Scientist: A tryptophan stands out in this site, on a helix of a DUF2007 domain-containing protein from Clostridia. The binder is a 72-residue minibinder.

Target sequence: MTYIWINPVTEHMYQVSTLEAFLERHGLTRVRCRGDWGAVVREKYRIRASETEGTVVDARCPMACNLARELTQGSAPEGIPGNFHIPDIEPILIHCAREISAREDLKGSPKLITAPCRALAEAGNALELADTRFLTWNGLMESVGEILPGDPPEDSPIPPGFFDSLGLEMDSLTGRGPIEAYIRAGGRDEARLAELLYCENGCHNGDGVVRNG

Starting binder: NEFFEFYEELEEYIEDYDEEFREFMIEYAYYMYEEMLENGEDMDEFEDEIWTTVYVQEEAAENRDGYDEYYV

Predicted structure:
């Protein structure tokens, strides 16, 4: 039996019955996490912000995080005036995958983790979790030989604002250009946290869910 | 040893949770302990990771927020 975890962008592309019928046709059994990993990750950022001077950088998005690392720790470090801390806090999707790979009730069965973008799927596969593979949603459809018609939602189920409930002074940016400009300018002295999403307006524009044909 | 002492403390703390969640937390703690050993991290970091997870789950249940977004 092959288990599959469906990322929130993919979940919102379809009616539940349509998605469930697709999974059933291809012998895939949907699983959900028991842990509230969004809340856990948010708390990890609250704690890190309380322990760190300067601005804690959102490391949930691999593309944004890599850009921030290149700009702050690359070959020209003297040009960045800000005080940025890039934490070792894993994305929420990785927390979900670690639970699923560790679950005794799923032991010994193949597990698929769907991601909205290639960068996140690649980051997950690098972990080599037991019996667990990461695929983009588009990659999954290609692998089973059926395209389920649907469009990413108009509004992201993963919008900017994930950290708003912490009540911290923060900045929020999406897109490579705004992120690069922000980091190169040194950010803002008052910001305790910088939310960074590489895809404009959120992961619903990720290359793993957007189709060109 | 240190893991066994932690395990007993964890098991006692979560005894009032439903069986499925208790089993999950114990299995997850064991998994994270093995990851800690492989990565050379210390026991304090491991305990902080597990307790953060438990406390967040407990707080969410008390507030009846109940729903959180699944982020990637």
């Amino acid at each position: 039996m092959t288990y599959i975890w469906i990322n929130p962008v993919t979940e919102h592309m379809y009616q539940v019955s349509t998605l469930e019928a697709f999974l059933e046709r291809h012998g895939l059994t949907r699983v959900r996490c028991r842990g509230d990993w969004g809340a856990v990750v948010r708390e990890k950022y609250r704690i890190r912000a309380s322990e760190t001077e300067g601005t804690v950088v959102d490391a949930r998005c691999p593309m944004a995080c890599n850009l921030a690392r290149e700009l702050t720790q690359g070959s020209a470090p003297e040009g960045i005036p800000g005080n940025f801390h890039i934490p070792d806090i894993e994305p929420i999707l990785i927390h979900c995958a670690r639970e699923i790979s560790a679950r005794e009730d799923l032991k010994g069965s193949p597990k698929l983790i769907t991601a909205p973008c290639r960068a996140l799927a690649e980051a997950g596969n690098a972990l080599e979790l037991a019996d667990t593979r990461f695929l983009t949603w588009n990659g999954l459809m290609e692998s089973v030989g059926e395209i389920l018609p649907g469009d990413p939602p108009e509004d992201s189920p993963i919008p900017p604002g994930f950290f708003d409930s912490l009540g911290l002074e923060m900045d929020s940016l999406t897109g490579r250009g705004p992120i690069e400009a922000y980091i190169r300018a040194g950010g803002r002295d008052e910001a305790r946290l910088a939310e960074l999403l590489y895809c404009e307006n959120g992961c619903h524009n990720g290359d793993g869910v957007v189709r060109n044909g | 040893n240190e893991f066994f002492e932690f395990y007993e403390e964890l098991e006692e703390y979560i005894e009032d949770y439903d069986e499925e969640f208790r089993e999950f937390m114990i299995e997850y703690a064991y998994y994270m302990y093995e990851e800690m050993l492989e990565n050379g991290e210390d026991m304090d970091e491991f305990e902080d990771e597990i307790w953060t997870t438990v406390y967040v789950q407990e707080e969410a249940a008390e507030n009846r927020d109940g729903y959180d977004e699944y982020y990637v």

What surrounds that tryptophan?

Colleague: On the target, W37 lies near V40 and charged residues including R34, D36, E43 and R98. The binder faces them with its second and third helices. Every structure and outcome here is a computational prediction, with nothing measured in a laboratory.

Scientist: Is E27P+Y31F+V56Y+E69D in the binder deleterious to binding?

Colleague: Yes, it is predicted to be strongly deleterious, with no reliable pose. Y31F removes the hydroxyl from a residue that hydrogen-bonds to target R98. Proline may disrupt helix 2, and tyrosine may crowd the place where V56 meets target A39, V40 and E43. Their effects can't be separated.

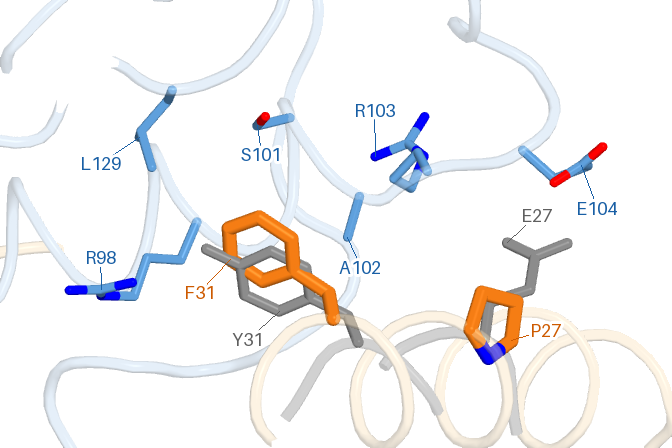
Y31F and E27P near target R98, A102, R103 and E104, with old side chains gray, new ones orange and target residues blue. Dashes in these pictures mark polar contacts in a single prediction; some don't hold up in repeat predictions, and the text doesn't count them.

Scientist: Does Y28L+E35D help or hurt?

Colleague: It hurts in the prediction, and the placement becomes uncertain. In helix 2, Y28 rests against target W37 and E35 forms a salt bridge with target R98. Leucine gives up the aromatic ring and aspartate has less reach, so either contact could suffer.

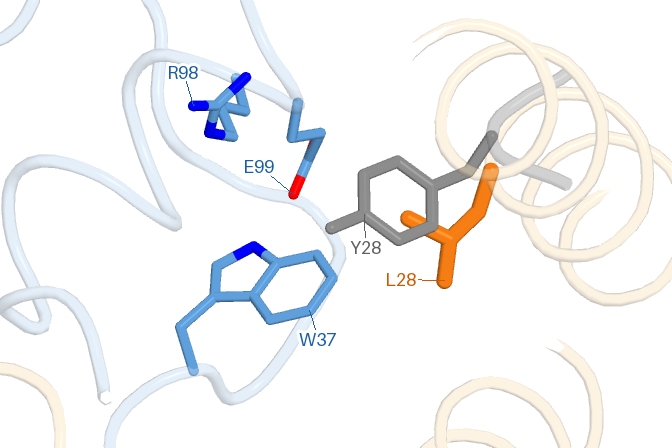
Y28L beside target W37, R98 and E99.

Scientist: I'm planning to introduce E20Q+Q57G. What happens to binding?

Colleague: Predicted binding decreases, again without a dependable pose. E20Q removes the charge that pairs with target R34. Q57G deletes a side chain lying against target G35 and may loosen helix 3. The starting design stays ahead.

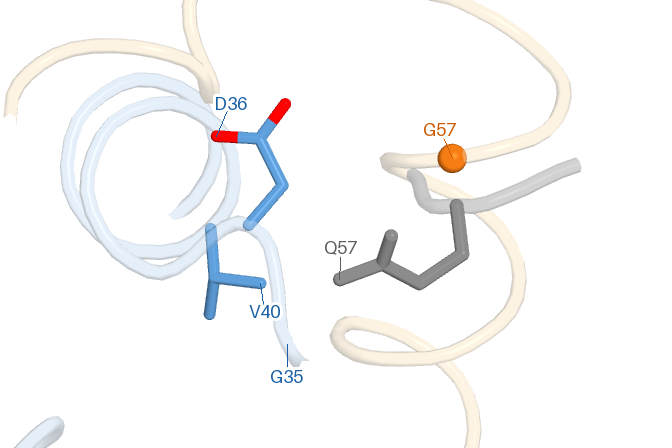
Q57G overlaid on the earlier pose, near target G35, D36 and V40.

Scientist: Is F24H+V72F deleterious?

Colleague: No, it is predicted to be advantageous, and this mutant becomes the best design so far. H24 keeps phenylalanine's contacts with target R34 and E99 but drops G35 and W37. The binder's last residue leaves a hydrophobic patch around target I158 for P8. Binder Q57 gains target V40, while T52 loses target E43. These exchanges don't clearly explain the gain.

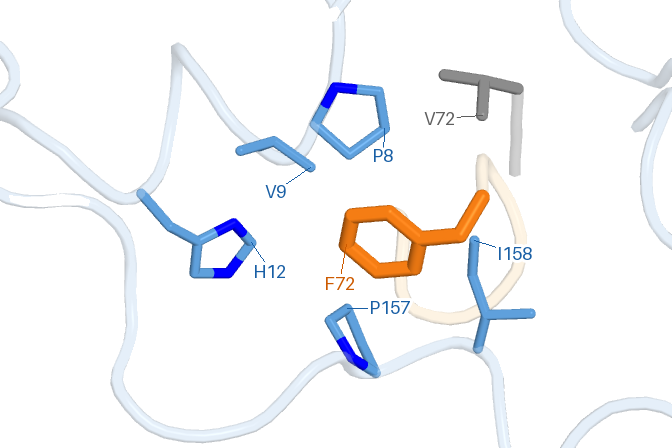
V72F with the old binder overlaid on the new pose, near target P8, P157 and I158.

Scientist: On that design, does H24L+Y55R+D68S+F72Q help or hurt?

Colleague: It helps, by the prediction, so all four carry forward. The pose shifts. L24 adds target R103 to R34 and E99, plausibly suiting the hydrocarbon stems of those charged side chains. Binder positions 55 and 68 had no steady contact. Now R55 forms a salt bridge with target E43, and S68 hydrogen-bonds to the target's G35 backbone while touching D36 and W37. Q72 trades target P8 for I158. No single substitution can take the credit.

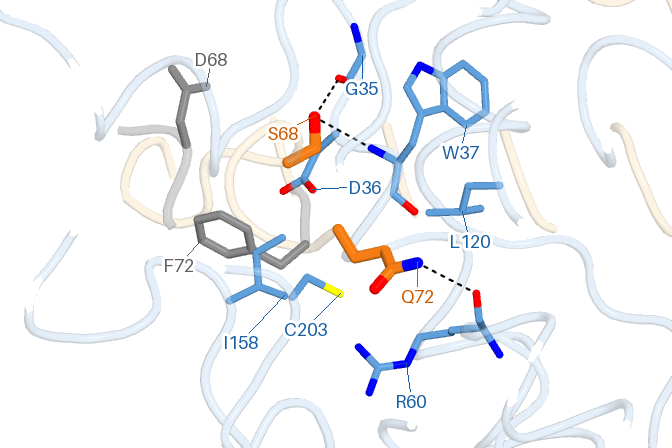
F72Q and D68S with target G35, D36, W37 and I158.

Scientist: Suppose I introduce Q57S+S68A. What happens to binding?

Colleague: Predicted binding drops sharply, and no convincing pose remains. Q57 lies against target G35, D36 and V40 and hydrogen-bonds to the D36 backbone, which serine may be too short to do. Alanine at 68 lacks the hydroxyl for bonding to target G35. Both changes could weaken the hold on the same loop.

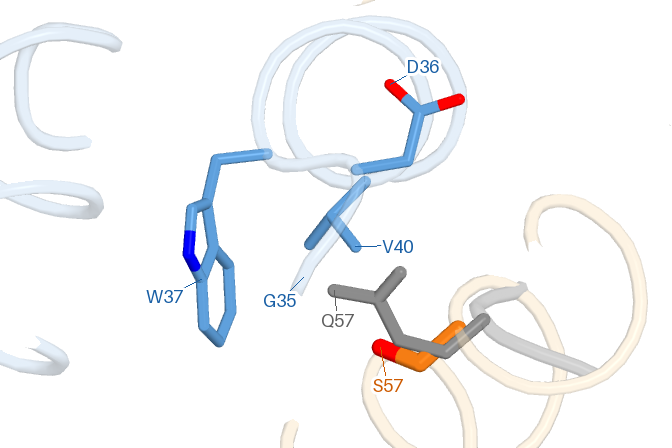
Q57S beside target G35, D36, W37 and V40.

Scientist: Is E27D+Q57I deleterious?

Colleague: Yes, severely so in the model, and the binder sits differently. E27 had a salt bridge with target R34 and a hydrogen bond to the target's E104 backbone. D27 instead pairs with target R46, close to the like charge of E43. I57 touches target W37, but its side chain cannot make glutamine's hydrogen bond, which may have helped fix the pose.

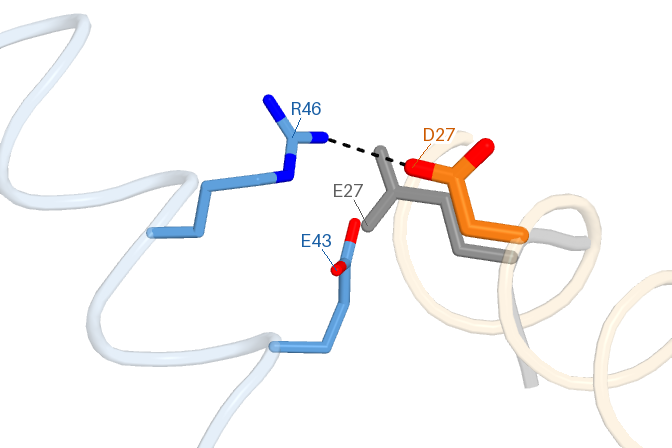
E27D with the old binder overlaid on the new pose, near target E43 and R46.

Scientist: Does L24F+E27I help or hurt?

Colleague: It is predicted to hurt badly, leaving no trustworthy pose. Isoleucine cannot supply E27's polar contacts with target R34 and E104. Phenylalanine might fit less well than leucine against target R34, E99 and R103, though the starting design accommodates it.

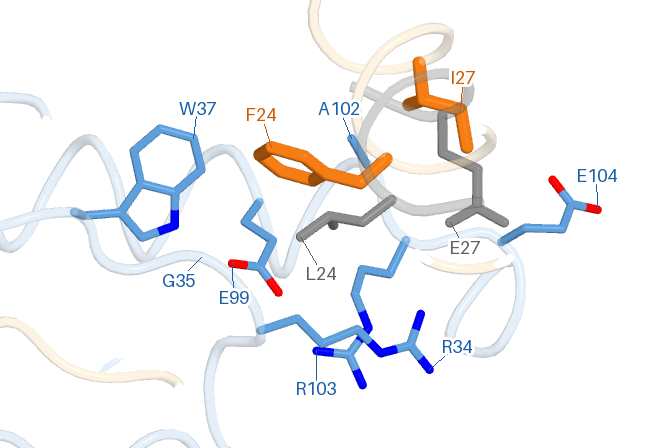
L24F and E27I among target R34, E99, R103 and E104.

Scientist: I'm considering T53I+A61W. What happens to binding?

Colleague: Predicted binding increases, making this the best design so far. Both sit in helix 3. T53 touched target W37, and I53 reaches V40 as well, a sensible match of nonpolar surfaces. A61 had no steady contact, whereas W61 lies against target R34, and an indole ring generally suits arginine. Elsewhere, binder Y28 gains target R98 and E99, and binder E49 packs against target K44. Either substitution, or both, could drive the improvement.

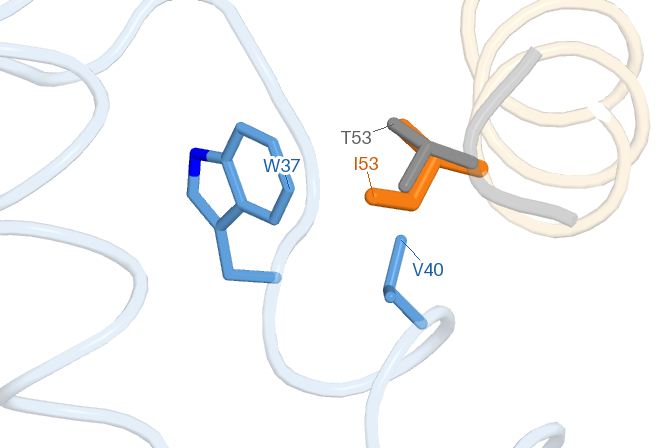
T53I beside target W37 and V40.

Scientist: Is T52M+I53T deleterious from there?

Colleague: Yes, the predicted loss is large. T52 only grazes target E43 and I47, while M52 presses against E43 and K44. Threonine at 53 keeps target W37 but gives up V40. Across the interface, binder L24 loses target R103, and Y28 loses target R98 and E99. Closer contact at one spot may unseat the other helix.

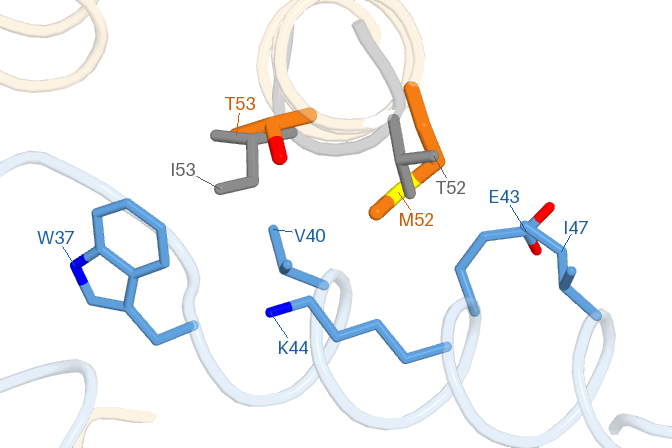
T52M and I53T with target W37, V40, E43, K44 and I47.

Scientist: Does I53V+V56R help or hurt?

Colleague: It hurts greatly in the prediction, with no clear pose. Both binder positions touch target V40. Valine shortens the side chain at 53, and arginine puts a long, charged one where V56 nestles against target A39, V40 and E43. I suspect that being near a glutamate cannot make up for a poor fit.

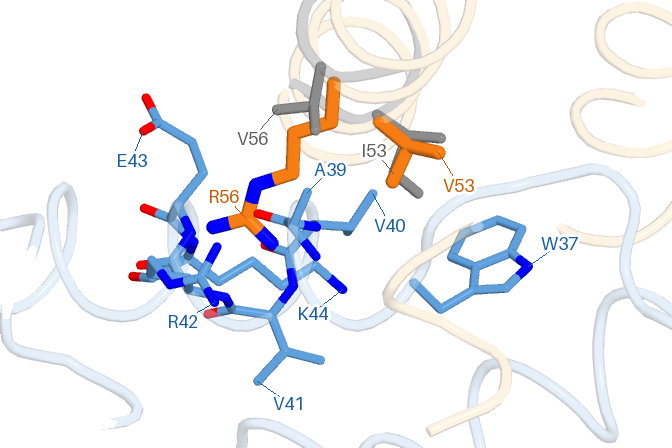
V56R and I53V overlaid on the earlier pose, near target W37, A39, V40 and E43.

Scientist: What happens to binding if I introduce E27S+R55K+Y70W+Q72D?

Colleague: Modelled binding decreases. S27 loses the hydrogen bond to the target's E104 backbone and only brushes that region. K55 stays positive but lacks arginine's salt bridge to target E43. In the tail, Y70 hardly touched the target, and W70, Q72 and D72 have no steady contact. The lost polar contacts seem the likelier cause.

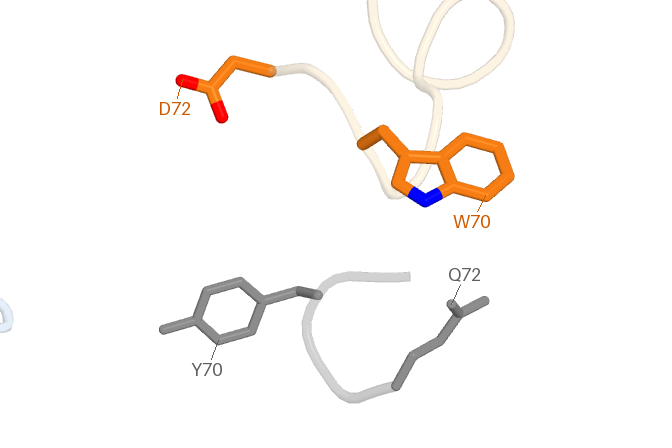
Q72D and Y70W with the old binder overlaid on the new pose, and no target residue close enough to be drawn.

Scientist: Is E27D+E34G deleterious?

Colleague: No, it is predicted to be about neutral, and the best design so far stands. D27 preserves the hydrogen bond to the target's E104 backbone and also touches R103. Binder position 34 has no steady contact either way. Aspartate is tolerated here, which points toward Q57I in the earlier E27D mutant, although the backgrounds differ.

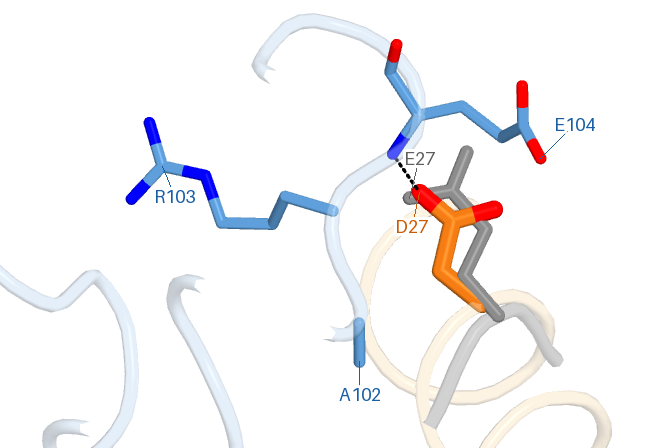
E27D beside target A102, R103 and E104.

Scientist: Does L24E+E35Y+Y71I+Q72T help or hurt?

Colleague: It is expected to hurt a great deal, and the pose is unresolved. L24E puts a negative charge beside target E99, and E35Y removes the charge that pairs with target R98. In the tail, Y71 touched target P8 and Q72 had no steady partner. I suspect the helix substitutions, but neither is isolated.

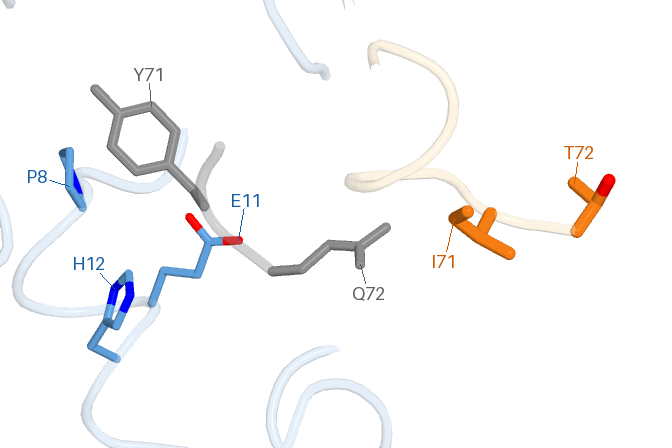
Y71I and Q72T overlaid on the earlier pose, near target P8, E11 and H12.

Scientist: I'm planning on L24A+E27S. What happens to binding?

Colleague: Predicted binding falls steeply. A24 loses leucine's contacts with target R34, E99 and R103, and S27 again misses the hydrogen bond to target E104. Binder Y31 also lets go of target R98 and S101, although binder M32 gains R98. Shrinking both side chains seems to disturb how helix 2 sits.

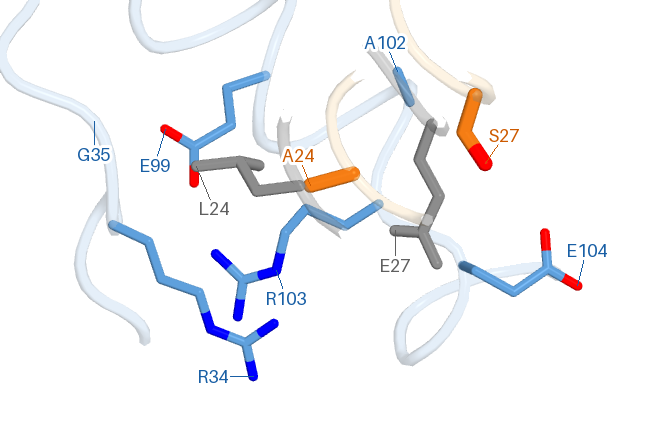
E27S and L24A among target R34, E99, R103 and E104.

Scientist: Is M32E+T52M deleterious?

Colleague: Yes, it is predicted to be very deleterious. E32, like methionine, only skims target R98, forming no salt bridge. M52 again presses on target E43 and K44, while binder L24 loses target R103 and binder E49 loses its packing on K44. Both T52M mutants fare badly, which suggests methionine is too large here, though it never appears alone.

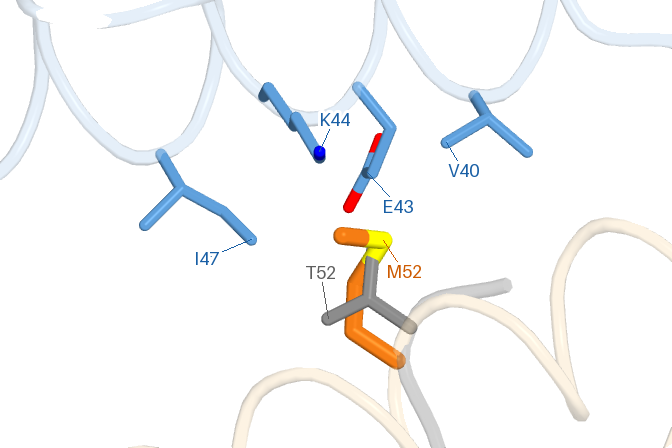
T52M beside target V40, E43, K44 and I47.

Scientist: Does A60S+Y71K help or hurt?

Colleague: Neither, as predicted, so it isn't kept. S60 retains alanine's contact with target D36 and adds a hydrogen bond. K71 leaves target P8 for a salt bridge with that same D36. The new bonds may merely offset the water they displace and the contact given up.

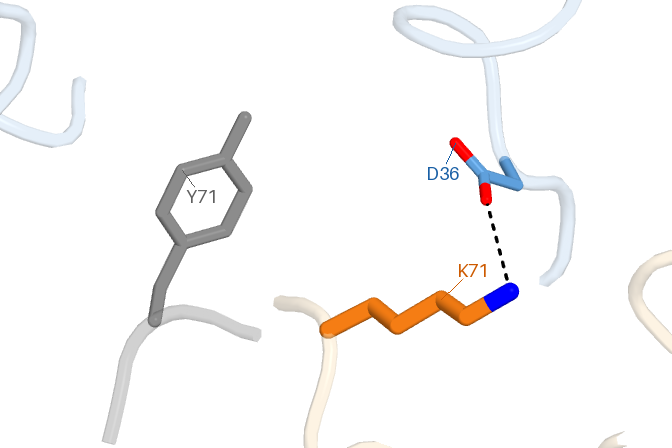
Y71K with the old binder overlaid on the new pose, near target D36.

Scientist: And what happens to binding with R55Y+Q57Y?

Colleague: Predicted binding decreases heavily, with no credible pose. Y55 cannot form the salt bridge to target E43, and Y57 puts a bulky ring where glutamine bonds to the target's D36 backbone. Earlier designs accommodate Y55, so position 57 is the stronger suspect.

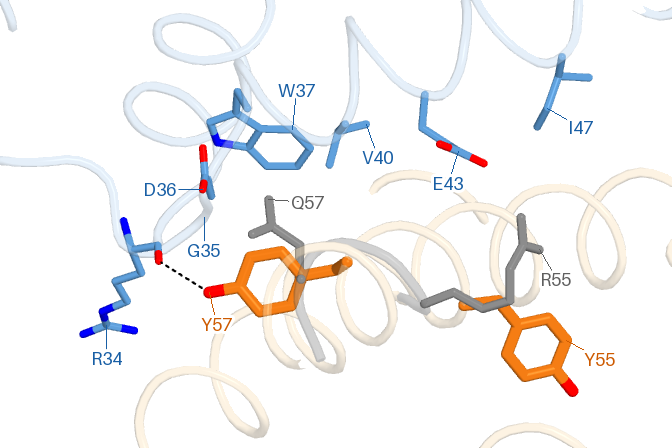
Q57Y and R55Y near target G35, D36, V40 and E43.

Scientist: Which design is best overall?

Colleague: The one that follows T53I+A61W. It differs from the start by F24L+T53I+Y55R+A61W+D68S+V72Q and is predicted to bind far better, with a confidently modelled interface.

Final binder: NEFFEFYEELEEYIEDYDEEFRELMIEYAYYMYEEMLENGEDMDEFEDEIWTIVRVQEEAWENRDGYSEYYQ

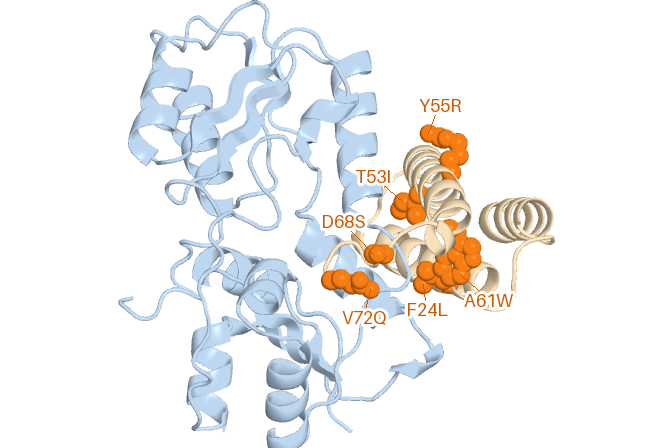
The whole final complex, with the target pale blue, the binder pale orange and side chains that differ from the start as orange spheres.

Scientist: So what does this target want from a binder?

Colleague: On helix 3, the predictions favor isoleucine at 53 and compact valine at 56 around target V40, with I53 also touching W37. They favor glutamine at 57 for the target's D36 backbone, arginine at 55 for E43, and tryptophan at 61 against R34.

On helix 2, they favor leucine at 24, glutamate or aspartate at 27 for the target's E104 backbone, and tyrosines at 28 and 31 around target W37 and R98. Binder E20, E35 and E49 supply salt bridges to target R34, R98 and K44.

The substitutions come in groups, so individual preferences remain inferences. The predictions argue against replacing Q57, enlarging 52 or 56, putting alanine or glutamate at 24, and removing the acid at 27. Extra polar bonds to target D36 from 60 and 71 bring no predicted gain.